# Redesigning a Two-Helix Minibinder Against a Bacterial Lipocalin-like Protein

The target is the lipocalin-like domain-containing protein from *Hymenobacter*.

Target sequence: MKNPLLLSLLLATLSACQKEDVPETQTTAYPQTWQLVKMTSSWTNTVQTGTALSWQETYVFQADSSFTKTRQQNGQVVDAQGTFSVRTSATGQHIILTYTAANSLIGSCTARALQEYLLVKPNDTLVNTWEACDGPRLEYEKVAQ

Starting binder: QSEAEKREQRDRIFEKAAMIIIYMEDYREMVNSDDGDEAEVEKQAKIIARMIERLLQLMQEFIAQQ

Co-folded model of the target and the binder:
């Protein structure tokens, strides 16, 4: 059996050489793809979803603690990458992203210039923390495998 | 204002507080670092102060709508 880097919910019951039964609750399967689904402007409170989003964006998290962030905007695609860790605090979980280099995709304004933070919300949702610099509220949902 | 809208506003307030806590934990690590950059520490403190001011505005708006 593989180490449980798997999607948690329904997958565990699969039959092939990987999954015939419901395995236990390893909560994390990799790779995980998270897609931007909602933007809320800090200035106008305007909400954008679907085709109205100003750009398309994904995170892909890997079992080796690496990630790639990809943005598609105005016909251009930009990638950035780094490492991530998950931290649990009194208020819940968040993800700390550390990029390998400065880039235009970093959605935070913490004094640590290469870092970005994502709040883990219920219902398989992540929210970025860029609002500190009047950035938009960005909400991501996990893509089914 | 509906009950669903009130609950959403409360959720935004708690979400903002969670963000502030994350930035404060990072600030604590910056202050305790032996190779700390005083300019970075000061910048982080200013960011946190702005986040707190924004949180207070959200709370005032919520109270005013009751």
């Amino acid at each position: 059996m593989k180490n449980p880097l798997l999607l948690s919910l329904l997958l565990a019951t699969l039959s092939a050489c990987q999954k015939e039964d419901v395995p236990e609750t390893q909560t994390t399967a990799y790779p995980q793809t998270w897609q931007l689904v909602k933007m809320t402007s800090s200035w106008t409170n305007t909400v954008q979803t679907g085709t109205a989003l100003s750009w398309q964006e994904t995170y892909v998290f890997q079992a080796d603690s690496s990630f790639t962030k990809t943005r598609q905007q105005n016909g251009q695609v930009v990638d950035a990458q780094g490492t991530f860790s998950v931290r649990t605090s009194a208020t819940g979980q968040h993800i700390i992203l550390t990029y390998t280099a400065a880039n235009s995709l970093i959605g935070s304004c913490t004094a640590r210039a290469l870092q970005e933070y994502l709040l883990v919300k219920p219902n398989d949702t992540l929210v970025n923390t860029w609002e500190a610099c009047d950035g938009p509220r960005l909400e991501y949902e996990k893509v089914a495998q | 204002q509906s009950e669903a809208e009130k609950r959403e506003q409360r959720d935004r307030i708690f979400e903002k507080a969670a963000m502030i806590i994350i930035y404060m934990e990072d600030y604590r690590e910056m202050v305790n670092s032996d190779d700390g950059d005083e300019a970075e520490v000061e910048k982080q403190a200013k960011i946190i102060a702005r986040m707190i001011e924004r949180l207070l505005q959200l709370m005032q708006e919520f109270i005013a709508q009751q």

Every structure and every binding effect described here was computed; nothing was measured in a laboratory.

## 1. R12L, M19L and I47V

The first mutant carried R12L and M19L in helix 1 of the binder and I47V in helix 2. Tried together, they made binding to the target drop, per the model, so the starting design remained the best design so far. R12 had lain against the target's R137, with K121 also near; L12 hardly reached R137. M19 had packed on the target's L119, T129 and E131, and L19 kept only the first two. I47 had touched T110, whereas V47 touched C109. Leucine is shorter than arginine or methionine, which may be why less of the target was covered.

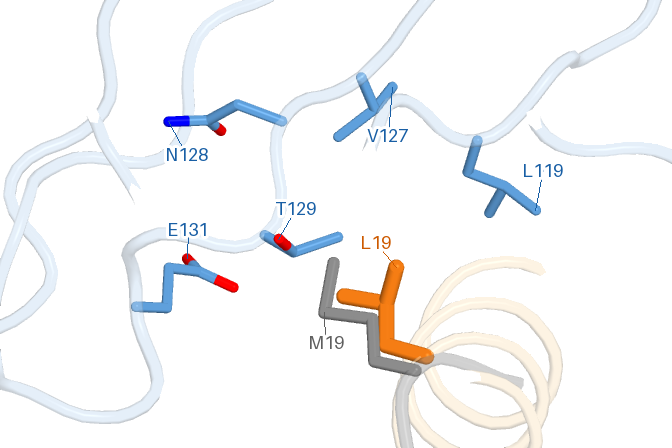
M19L beside the target's L119, T129 and E131, with the old side chain in gray, the new one in orange and the target's residues in blue. Throughout, dashed lines are the polar contacts of just the one model drawn; only those that persist from model to model count as bonds in the text.

## 2. M19Y, I22V and Y23F

This mutant made three swaps along helix 1: M19Y, I22V and Y23F. Introduced into the starting design, they gave a predicted affinity that was conserved, and they were not carried forward. Y19 kept M19's contacts with the target's L119, T129 and E131 and added a hydrogen bond to E131. V22 still packed on H94 and Y117 but lost L119. F23 lost the hydrogen bond that Y23 had made to the backbone of T129, along with its contacts to Y117 and A132. The bond gained at 19 may have offset the one lost at 23, since phenylalanine has no hydroxyl.

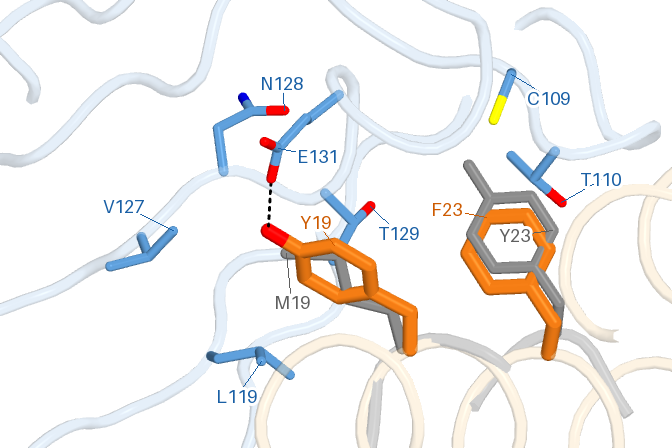
M19Y and Y23F, with the target's C109, T110, L119, T129 and E131.

## 3. F14I and K16R

Both swaps, F14I and K16R, sat in helix 1. Scored against the target, the mutant showed a predicted gain in affinity and became the best design so far. K16 had formed a salt bridge with the target's E131. R16 kept that bridge and also packed on E131 and its neighbor A132. Position 14 made no steady contact with the target before or after, so the contacts give F14I no visible role. Arginine's broader charged group can pair and pack at once, which may have helped, although the two swaps were never tested apart.

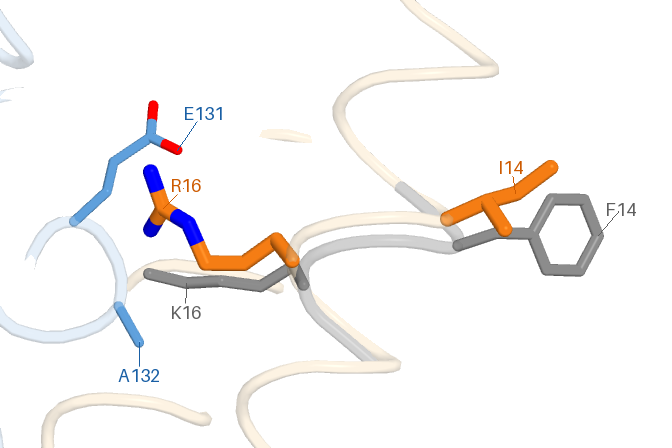
K16R and F14I, with the target's E131 and A132.

## 4. I21Q, E38P and E40V

Here I21Q changed helix 1, while E38P and E40V changed helix 2. The likely effect was that binding got stronger, by the model's estimate, and all three swaps were carried forward. I21 had packed on the target's T91, which Q21 only grazed. Position 38 touched nothing steadily in either form. E40 and V40 both packed on A111. Meanwhile R16 gained a hydrogen bond to the backbone of E131 and a salt bridge with D134. Valine is a more natural neighbor for alanine than a charged glutamate is, which may account for part of the gain; the contacts do not explain the rest.

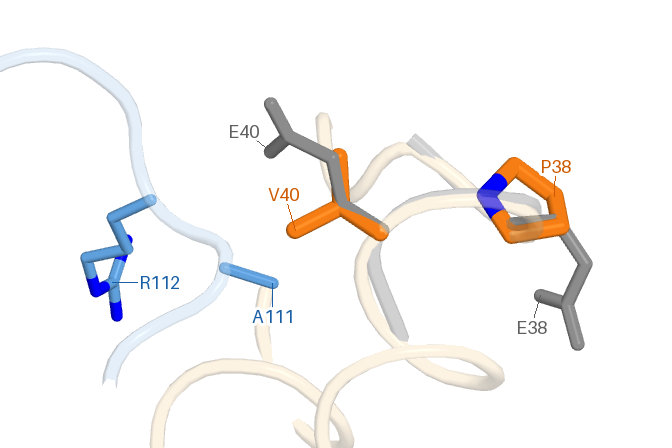
E40V and E38P, with the target's A111 and R112.

## 5. M30T and R54K

This mutant combined M30T in helix 1 with R54K in helix 2. Predicted binding deteriorated versus the best design so far, which therefore stayed in place. M30 had packed on the target's R112; T30 made a hydrogen bond to it instead. K54 kept R54's salt bridge with D134 and added packing on A132. The visible damage lay elsewhere: R16 lost its packing on E131, its hydrogen bond to that residue's backbone and its salt bridge with D134. Those losses may have outweighed the local gains, but which swap caused them is unclear.

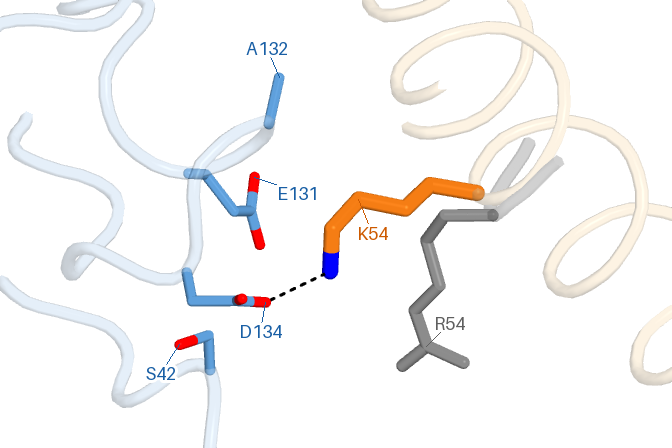
R54K, with the target's S42, E131, A132 and D134.

## 6. E15K and E25R

Both swaps, E15K and E25R, turned a negative side chain of helix 1 into a positive one. Tried on the best design so far, they made binding to the target drop, per the model, and were set aside. E15 had formed salt bridges with the target's K121 and R137, despite lying near the like-charged E131. K15 formed neither bridge and sat close to R137. E25 had only brushed S89 and H94, while R25 packed on R87. Positive side chains facing a positive patch probably repelled it. R12 also lost its salt bridge with E131.

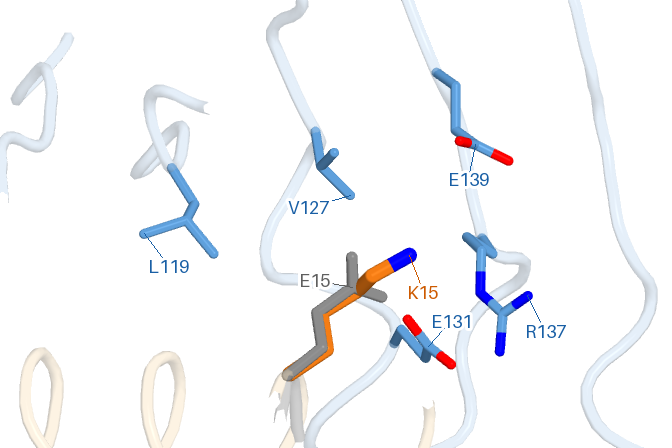
E15K, with the old binder laid onto the new pose, near the target's L119, E131 and R137.

## 7. R16S, Q21Y and K43I

R16S and Q21Y altered helix 1, and K43I altered helix 2. Introduced together, they gave a predicted affinity that was severely compromised, leaving the best design so far unchanged. R16 had packed on the target's E131, bonded to its backbone and formed a salt bridge with D134; S16 made no steady contact at all. Y21 packed on S89 and T91, more than Q21 had managed, and I43 still packed on A111, as K43 had. Serine is too short and carries no charge to replace arginine here, the likeliest reason for the loss, though the swaps came as a set.

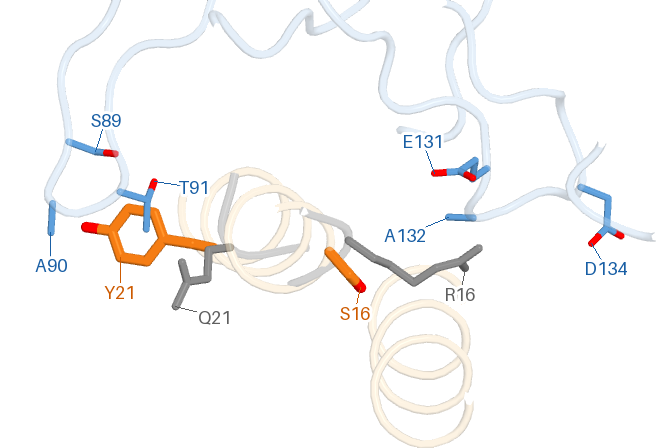
R16S and Q21Y, with the target's S89, T91, E131, A132 and D134.

## 8. Y23R, D26K and Q44E

This mutant carried Y23R and D26K in helix 1 and Q44E in helix 2. Scored against the target, it showed a large predicted loss in affinity and was not kept. Y23 had packed on the target's C109, T110, Y117 and T129, with hydrogen bonds to T129 and to the backbone of C109; R23 only grazed Y117. D26 had held R112 in a salt bridge, and K26 lost it. Q44 had bonded to the backbones of C109 and A111, while E44 made no steady contact. A lysine cannot pair with an arginine, so D26K probably contributed, but three sets of contacts vanished together.

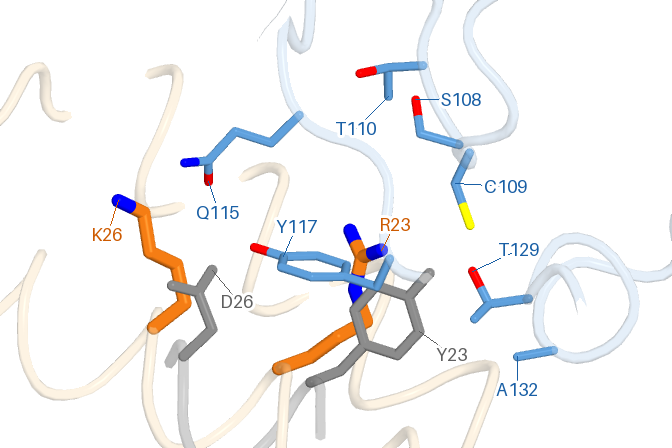
Y23R and D26K, with the target's C109, T110, Q115, Y117 and T129.

## 9. Y23Q and D26W

Y23Q and D26W changed two neighboring contact positions in helix 1. The likely effect was that binding got much weaker, by the model's estimate, so neither swap was carried forward. Q23 kept a hydrogen bond to the backbone of the target's C109 but lost Y23's packing and its bond to T129. W26 spread over I96, R112, Q115 and Y117, a wider contact than D26 had made, yet it gave up the salt bridge with R112. Tryptophan's bulk apparently did not make up for the missing charge and the missing tyrosine ring.

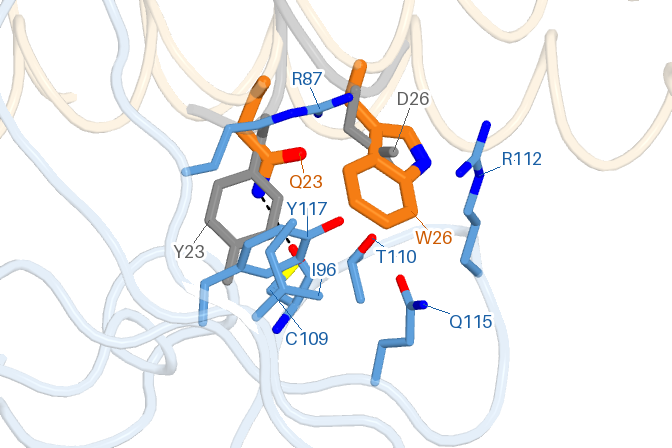
Y23Q and D26W, with the target's I96, C109, T110, R112, Q115 and Y117.

## 10. E15D and Q44S

The swaps were E15D in helix 1 and Q44S in helix 2. Predicted binding held steady versus the best design so far, which was retained. D15 kept both of E15's salt bridges, to the target's K121 and R137, and packed on L119 and K121. S44 barely met A111 and lost the hydrogen bonds that Q44 had made to the backbones of C109 and A111. Aspartate carries the same charge as glutamate, which may be why position 15 tolerated it. New hydrogen bonds from R12 to N45 and from R54 to the backbone of S42 may also have helped to balance the loss at 44.

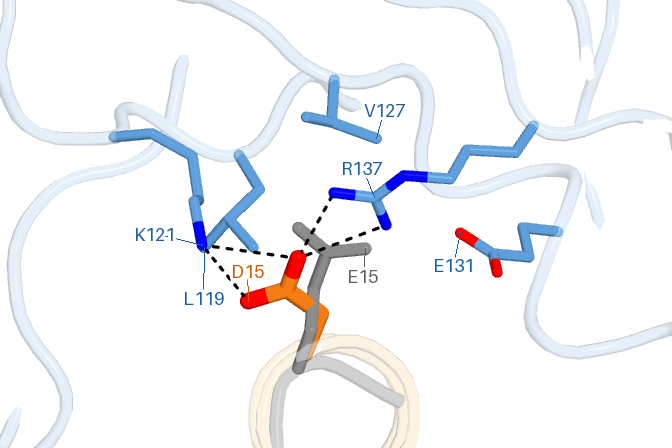
E15D, with the target's L119, K121, E131 and R137.

## 11. Y23L and D26Q

Helix 1 was changed at two positions, by Y23L and D26Q. Tried on the best design so far, they made binding to the target drop sharply, per the model, and were dropped. L23 still packed on the target's C109, T110 and Y117 but lost T129 and both of Y23's hydrogen bonds. Q26 made a hydrogen bond to R112 and packed on Y117, without the salt bridge that D26 had formed. Glutamine is polar but uncharged, so it probably held R112 less firmly. E29 gained a salt bridge with R112, which evidently did not rescue the mutant.

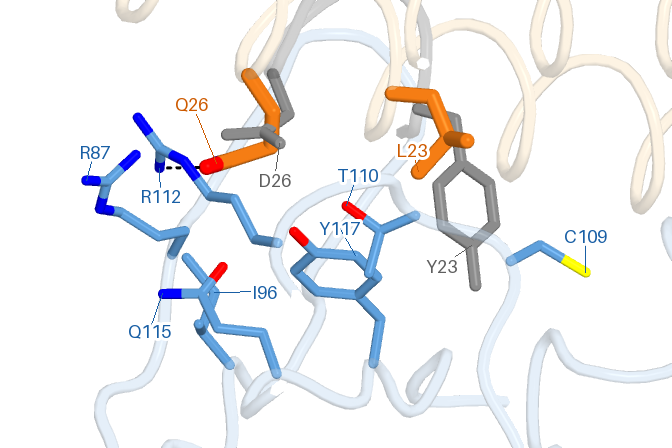
Y23L and D26Q, with the target's C109, T110, R112, Q115 and Y117.

## 12. R12D and E15K

R12D and E15K together reversed the charges at two positions in helix 1. Introduced into the best design so far, they gave a predicted affinity that was compromised, and the design stayed as it was. D12 formed a salt bridge with the target's R137 but lay close to E131. K15 did the opposite, bridging E131 while lying close to R137. Each new charge thus had a partner and a like-charged neighbor, and no bridge to K121 remained, a plausible cost. R16 also lost its packing on E131 and its salt bridge with D134.

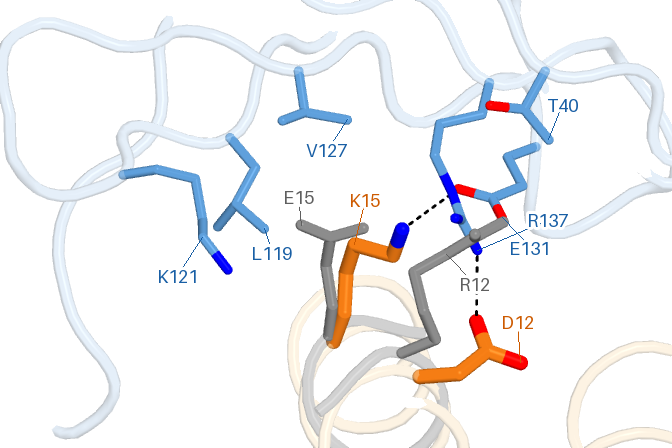
E15K and R12D, with the target's T40, K121, E131 and R137.

## 13. R12V and M19P

This mutant placed R12V and M19P in helix 1. Scored against the target, it showed a large predicted loss in affinity and was rejected. R12 had bridged the target's E131 and packed on R137, while V12 made no steady contact. P19 still packed on T129 and A132 and picked up L119, but lost E131. E15 also lost its salt bridge with K121. Proline tends to disrupt a helix when placed within it, so the helix itself may have suffered, more than the modest change in contacts at 19 suggests.

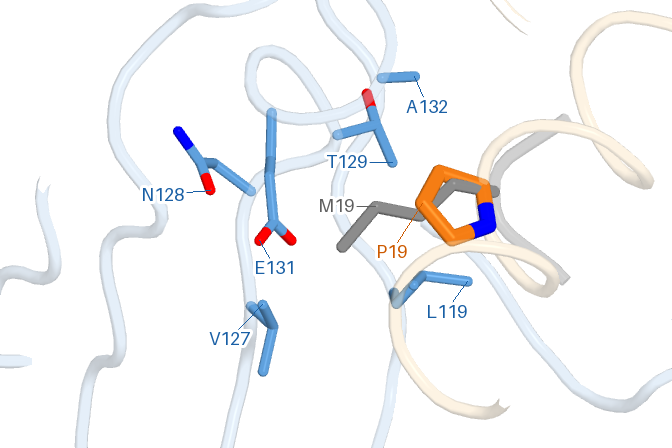
M19P, with the target's L119, T129, E131 and A132.

## 14. R12F and M30L

The two swaps in helix 1 were R12F and M30L. The likely effect was that binding got weaker, by the model's estimate, and the best design so far was kept. F12 packed on the target's E131 but could not form R12's salt bridge with it, and the packing on R137 was gone. L30 packed on R112 just as M30 had. A neutral ring is a poor substitute for a positive charge beside a glutamate, which may explain part of the loss. Y23 and Q44 also lost their hydrogen bonds to the backbone of C109.

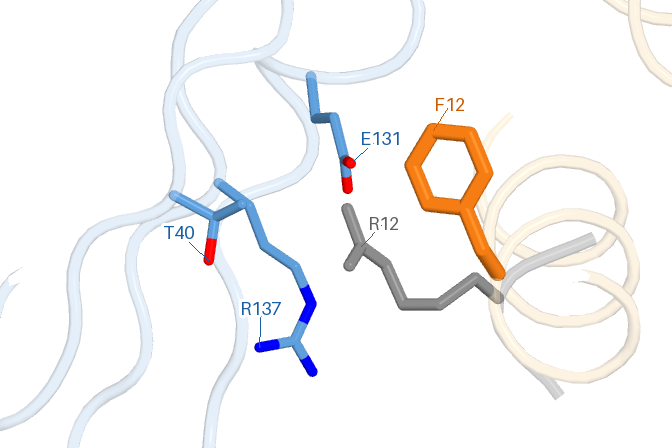
R12F, with the target's T40, E131 and R137.

## 15. R12Q, E29N and M51N

R12Q and E29N changed helix 1, and M51N changed helix 2. Predicted binding deteriorated versus the best design so far, so none of the three was kept. Q12 made no steady contact. E29 had formed a salt bridge with the target's R87, but N29 only grazed R112. M51 had packed on C109, A132 and C133; N51 held on to A132 alone, adding a hydrogen bond to its backbone. The two uncharged replacements in helix 1 could not form salt bridges, a likely part of the cost, though the swaps cannot be ranked against one another.

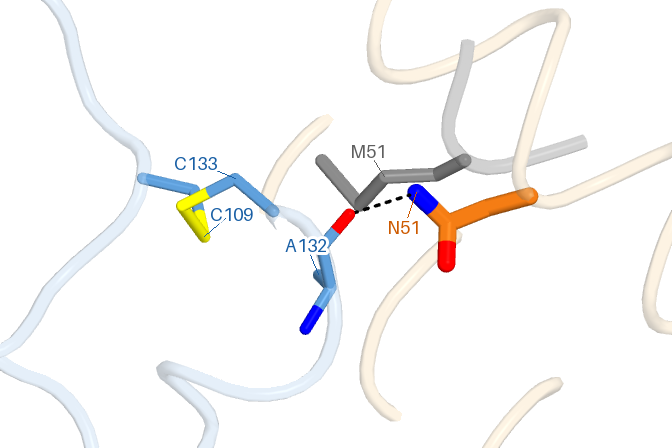
M51N, with the target's C109, A132 and C133.

## 16. I20M, I47T and R54H

This mutant joined I20M in helix 1 to I47T and R54H in helix 2. Tried on the best design so far, the set made binding to the target drop, per the model, and was not adopted. I20 had barely met the target's A132, and M20 made no steady contact. T47 still packed on C109, as I47 had. R54 had formed a salt bridge with D134, which H54 only grazed. Histidine is shorter than arginine and often uncharged, so that lost bridge may have mattered. R12 also lost its contacts with E131 and R137, which the swaps do not readily explain.

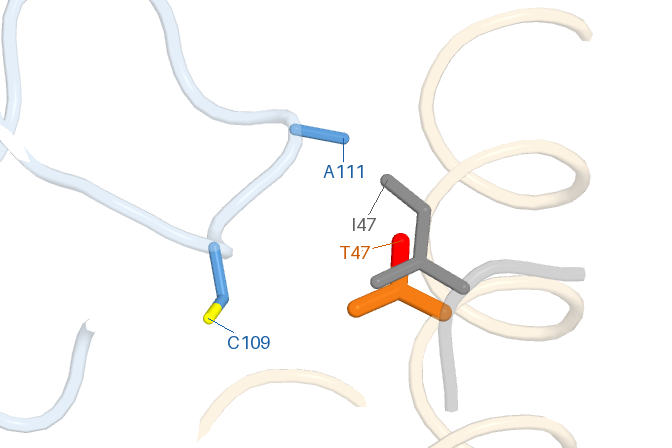
I47T, with the target's C109 and A111.

## 17. E15Y and E25V

E15Y and E25V each removed a negative charge from helix 1. Introduced into the best design so far, they gave a predicted affinity that was compromised, and the earlier residues stayed. Y15 packed on the target's K121 and R137 but formed no salt bridge with either. V25 lost even the faint contact that E25 had made with S89 and H94. R12 gave up its salt bridge with E131 for a hydrogen bond to N45. An aromatic ring can lie against positive side chains, but here it probably did not replace a full negative charge.

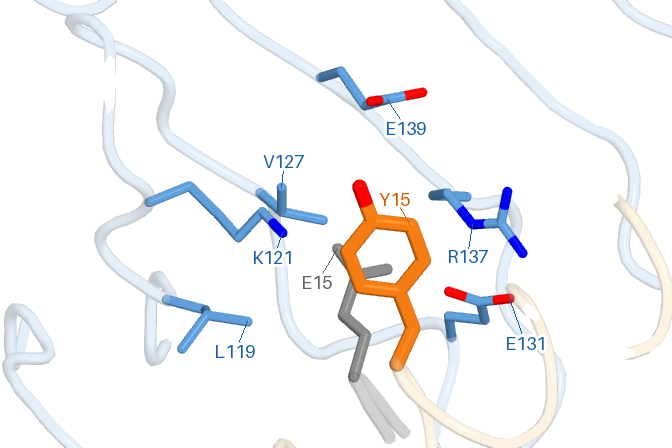
E15Y, with the target's L119, K121, E131 and R137.

## 18. E15Y and M30D

E15Y appeared again in helix 1, this time beside M30D. Scored against the target, the pair showed a large predicted loss in affinity, and the best design so far stood. Y15 packed on the target's L119 and K121, again without E15's salt bridges. D30 formed a salt bridge with R112, where M30 had only packed, and E8 formed one with R137. These new bridges evidently did not compensate. The lost charge at 15 may be part of the reason, but the contacts do not show why the drop was so large.

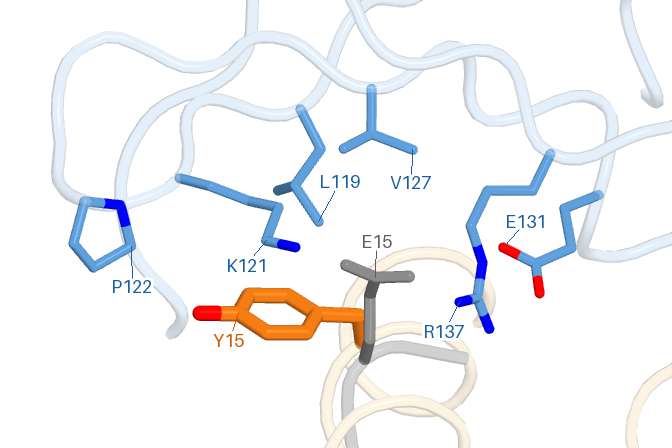
E15Y, with the target's L119, K121, E131 and R137.

## 19. E15R, Q21E and Y23F

Three swaps in helix 1 made up this mutant: E15R, Q21E and Y23F. The likely effect was that binding got much weaker, by the model's estimate, and the set was discarded. R15 bridged the target's E131 but sat close to R137, losing E15's bridges to K121 and R137. E21 gained packing and hydrogen bonds at A90 and T91. F23 still packed on C109, T110 and Y117 but lost T129 and both hydrogen bonds. The reversed charge at 15 probably hurt, with the missing hydroxyl at 23 a possible second cost.

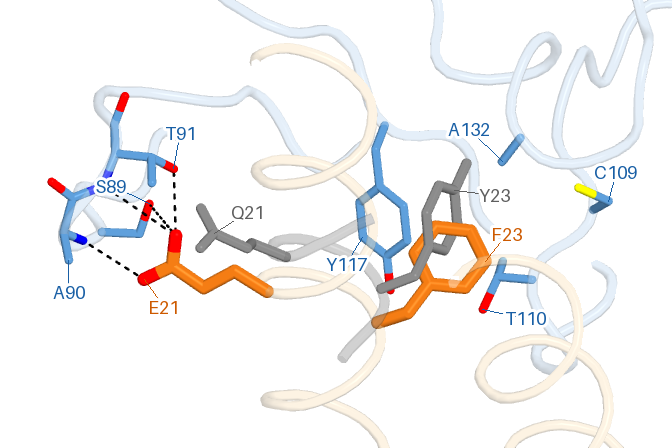
Y23F and Q21E, with the target's S89, A90, T91, C109, T110 and Y117.

## The final design

The overall best was the mutant from the fourth trial, which carried F14I, K16R, I21Q, E38P and E40V. Its binding was predicted to be far stronger than that of the starting design.

Final binder: QSEAEKREQRDRIIERAAMIQIYMEDYREMVNSDDGDPAVVEKQAKIIARMIERLLQLMQEFIAQQ

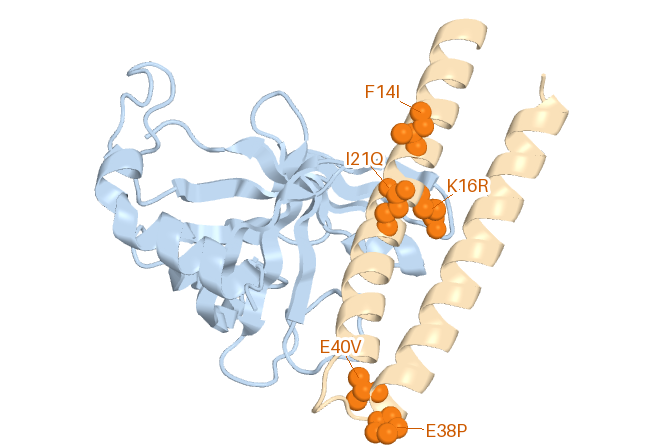
The whole final complex, with the target in pale blue, the binder in pale orange and the side chains that differ from the start as orange spheres.

## What this target wants from a binder

The predictions favor a helix 1 whose charges answer the target's own. Position 15 calls for an acid facing K121 and R137: aspartate was tolerated, while lysine, arginine and tyrosine all appeared in weaker mutants. Position 16 favors arginine, which can reach E131 and D134. Arginine also looks best at 12, where five replacements accompanied losses, though never alone. At 26, an aspartate paired with R112 is favored over lysine, glutamine or tryptophan, but position 23 changed each time as well.

Position 23 favors tyrosine, packed among C109, T110, Y117 and T129. Phenylalanine was neutral in one set and part of a large loss in another, so the hydroxyl's value remains uncertain. Position 19 suits a long or large side chain, methionine or perhaps tyrosine, and proline is best avoided there.

In helix 2, the predictions favor small or medium greasy side chains near A111 and C109, with valine at 40 and isoleucine at 47, and methionine at 51 against A132 and C133. Arginine at 54 suits D134. Position 44 seems more forgiving, since serine cost nothing visible alongside E15D.

Above all, the predictions warn against placing positive charge opposite K121, R137 or R112, and against trading a salt bridge for bulk alone. Most swaps were tested in company, so these preferences are best treated as starting points for single-swap tests.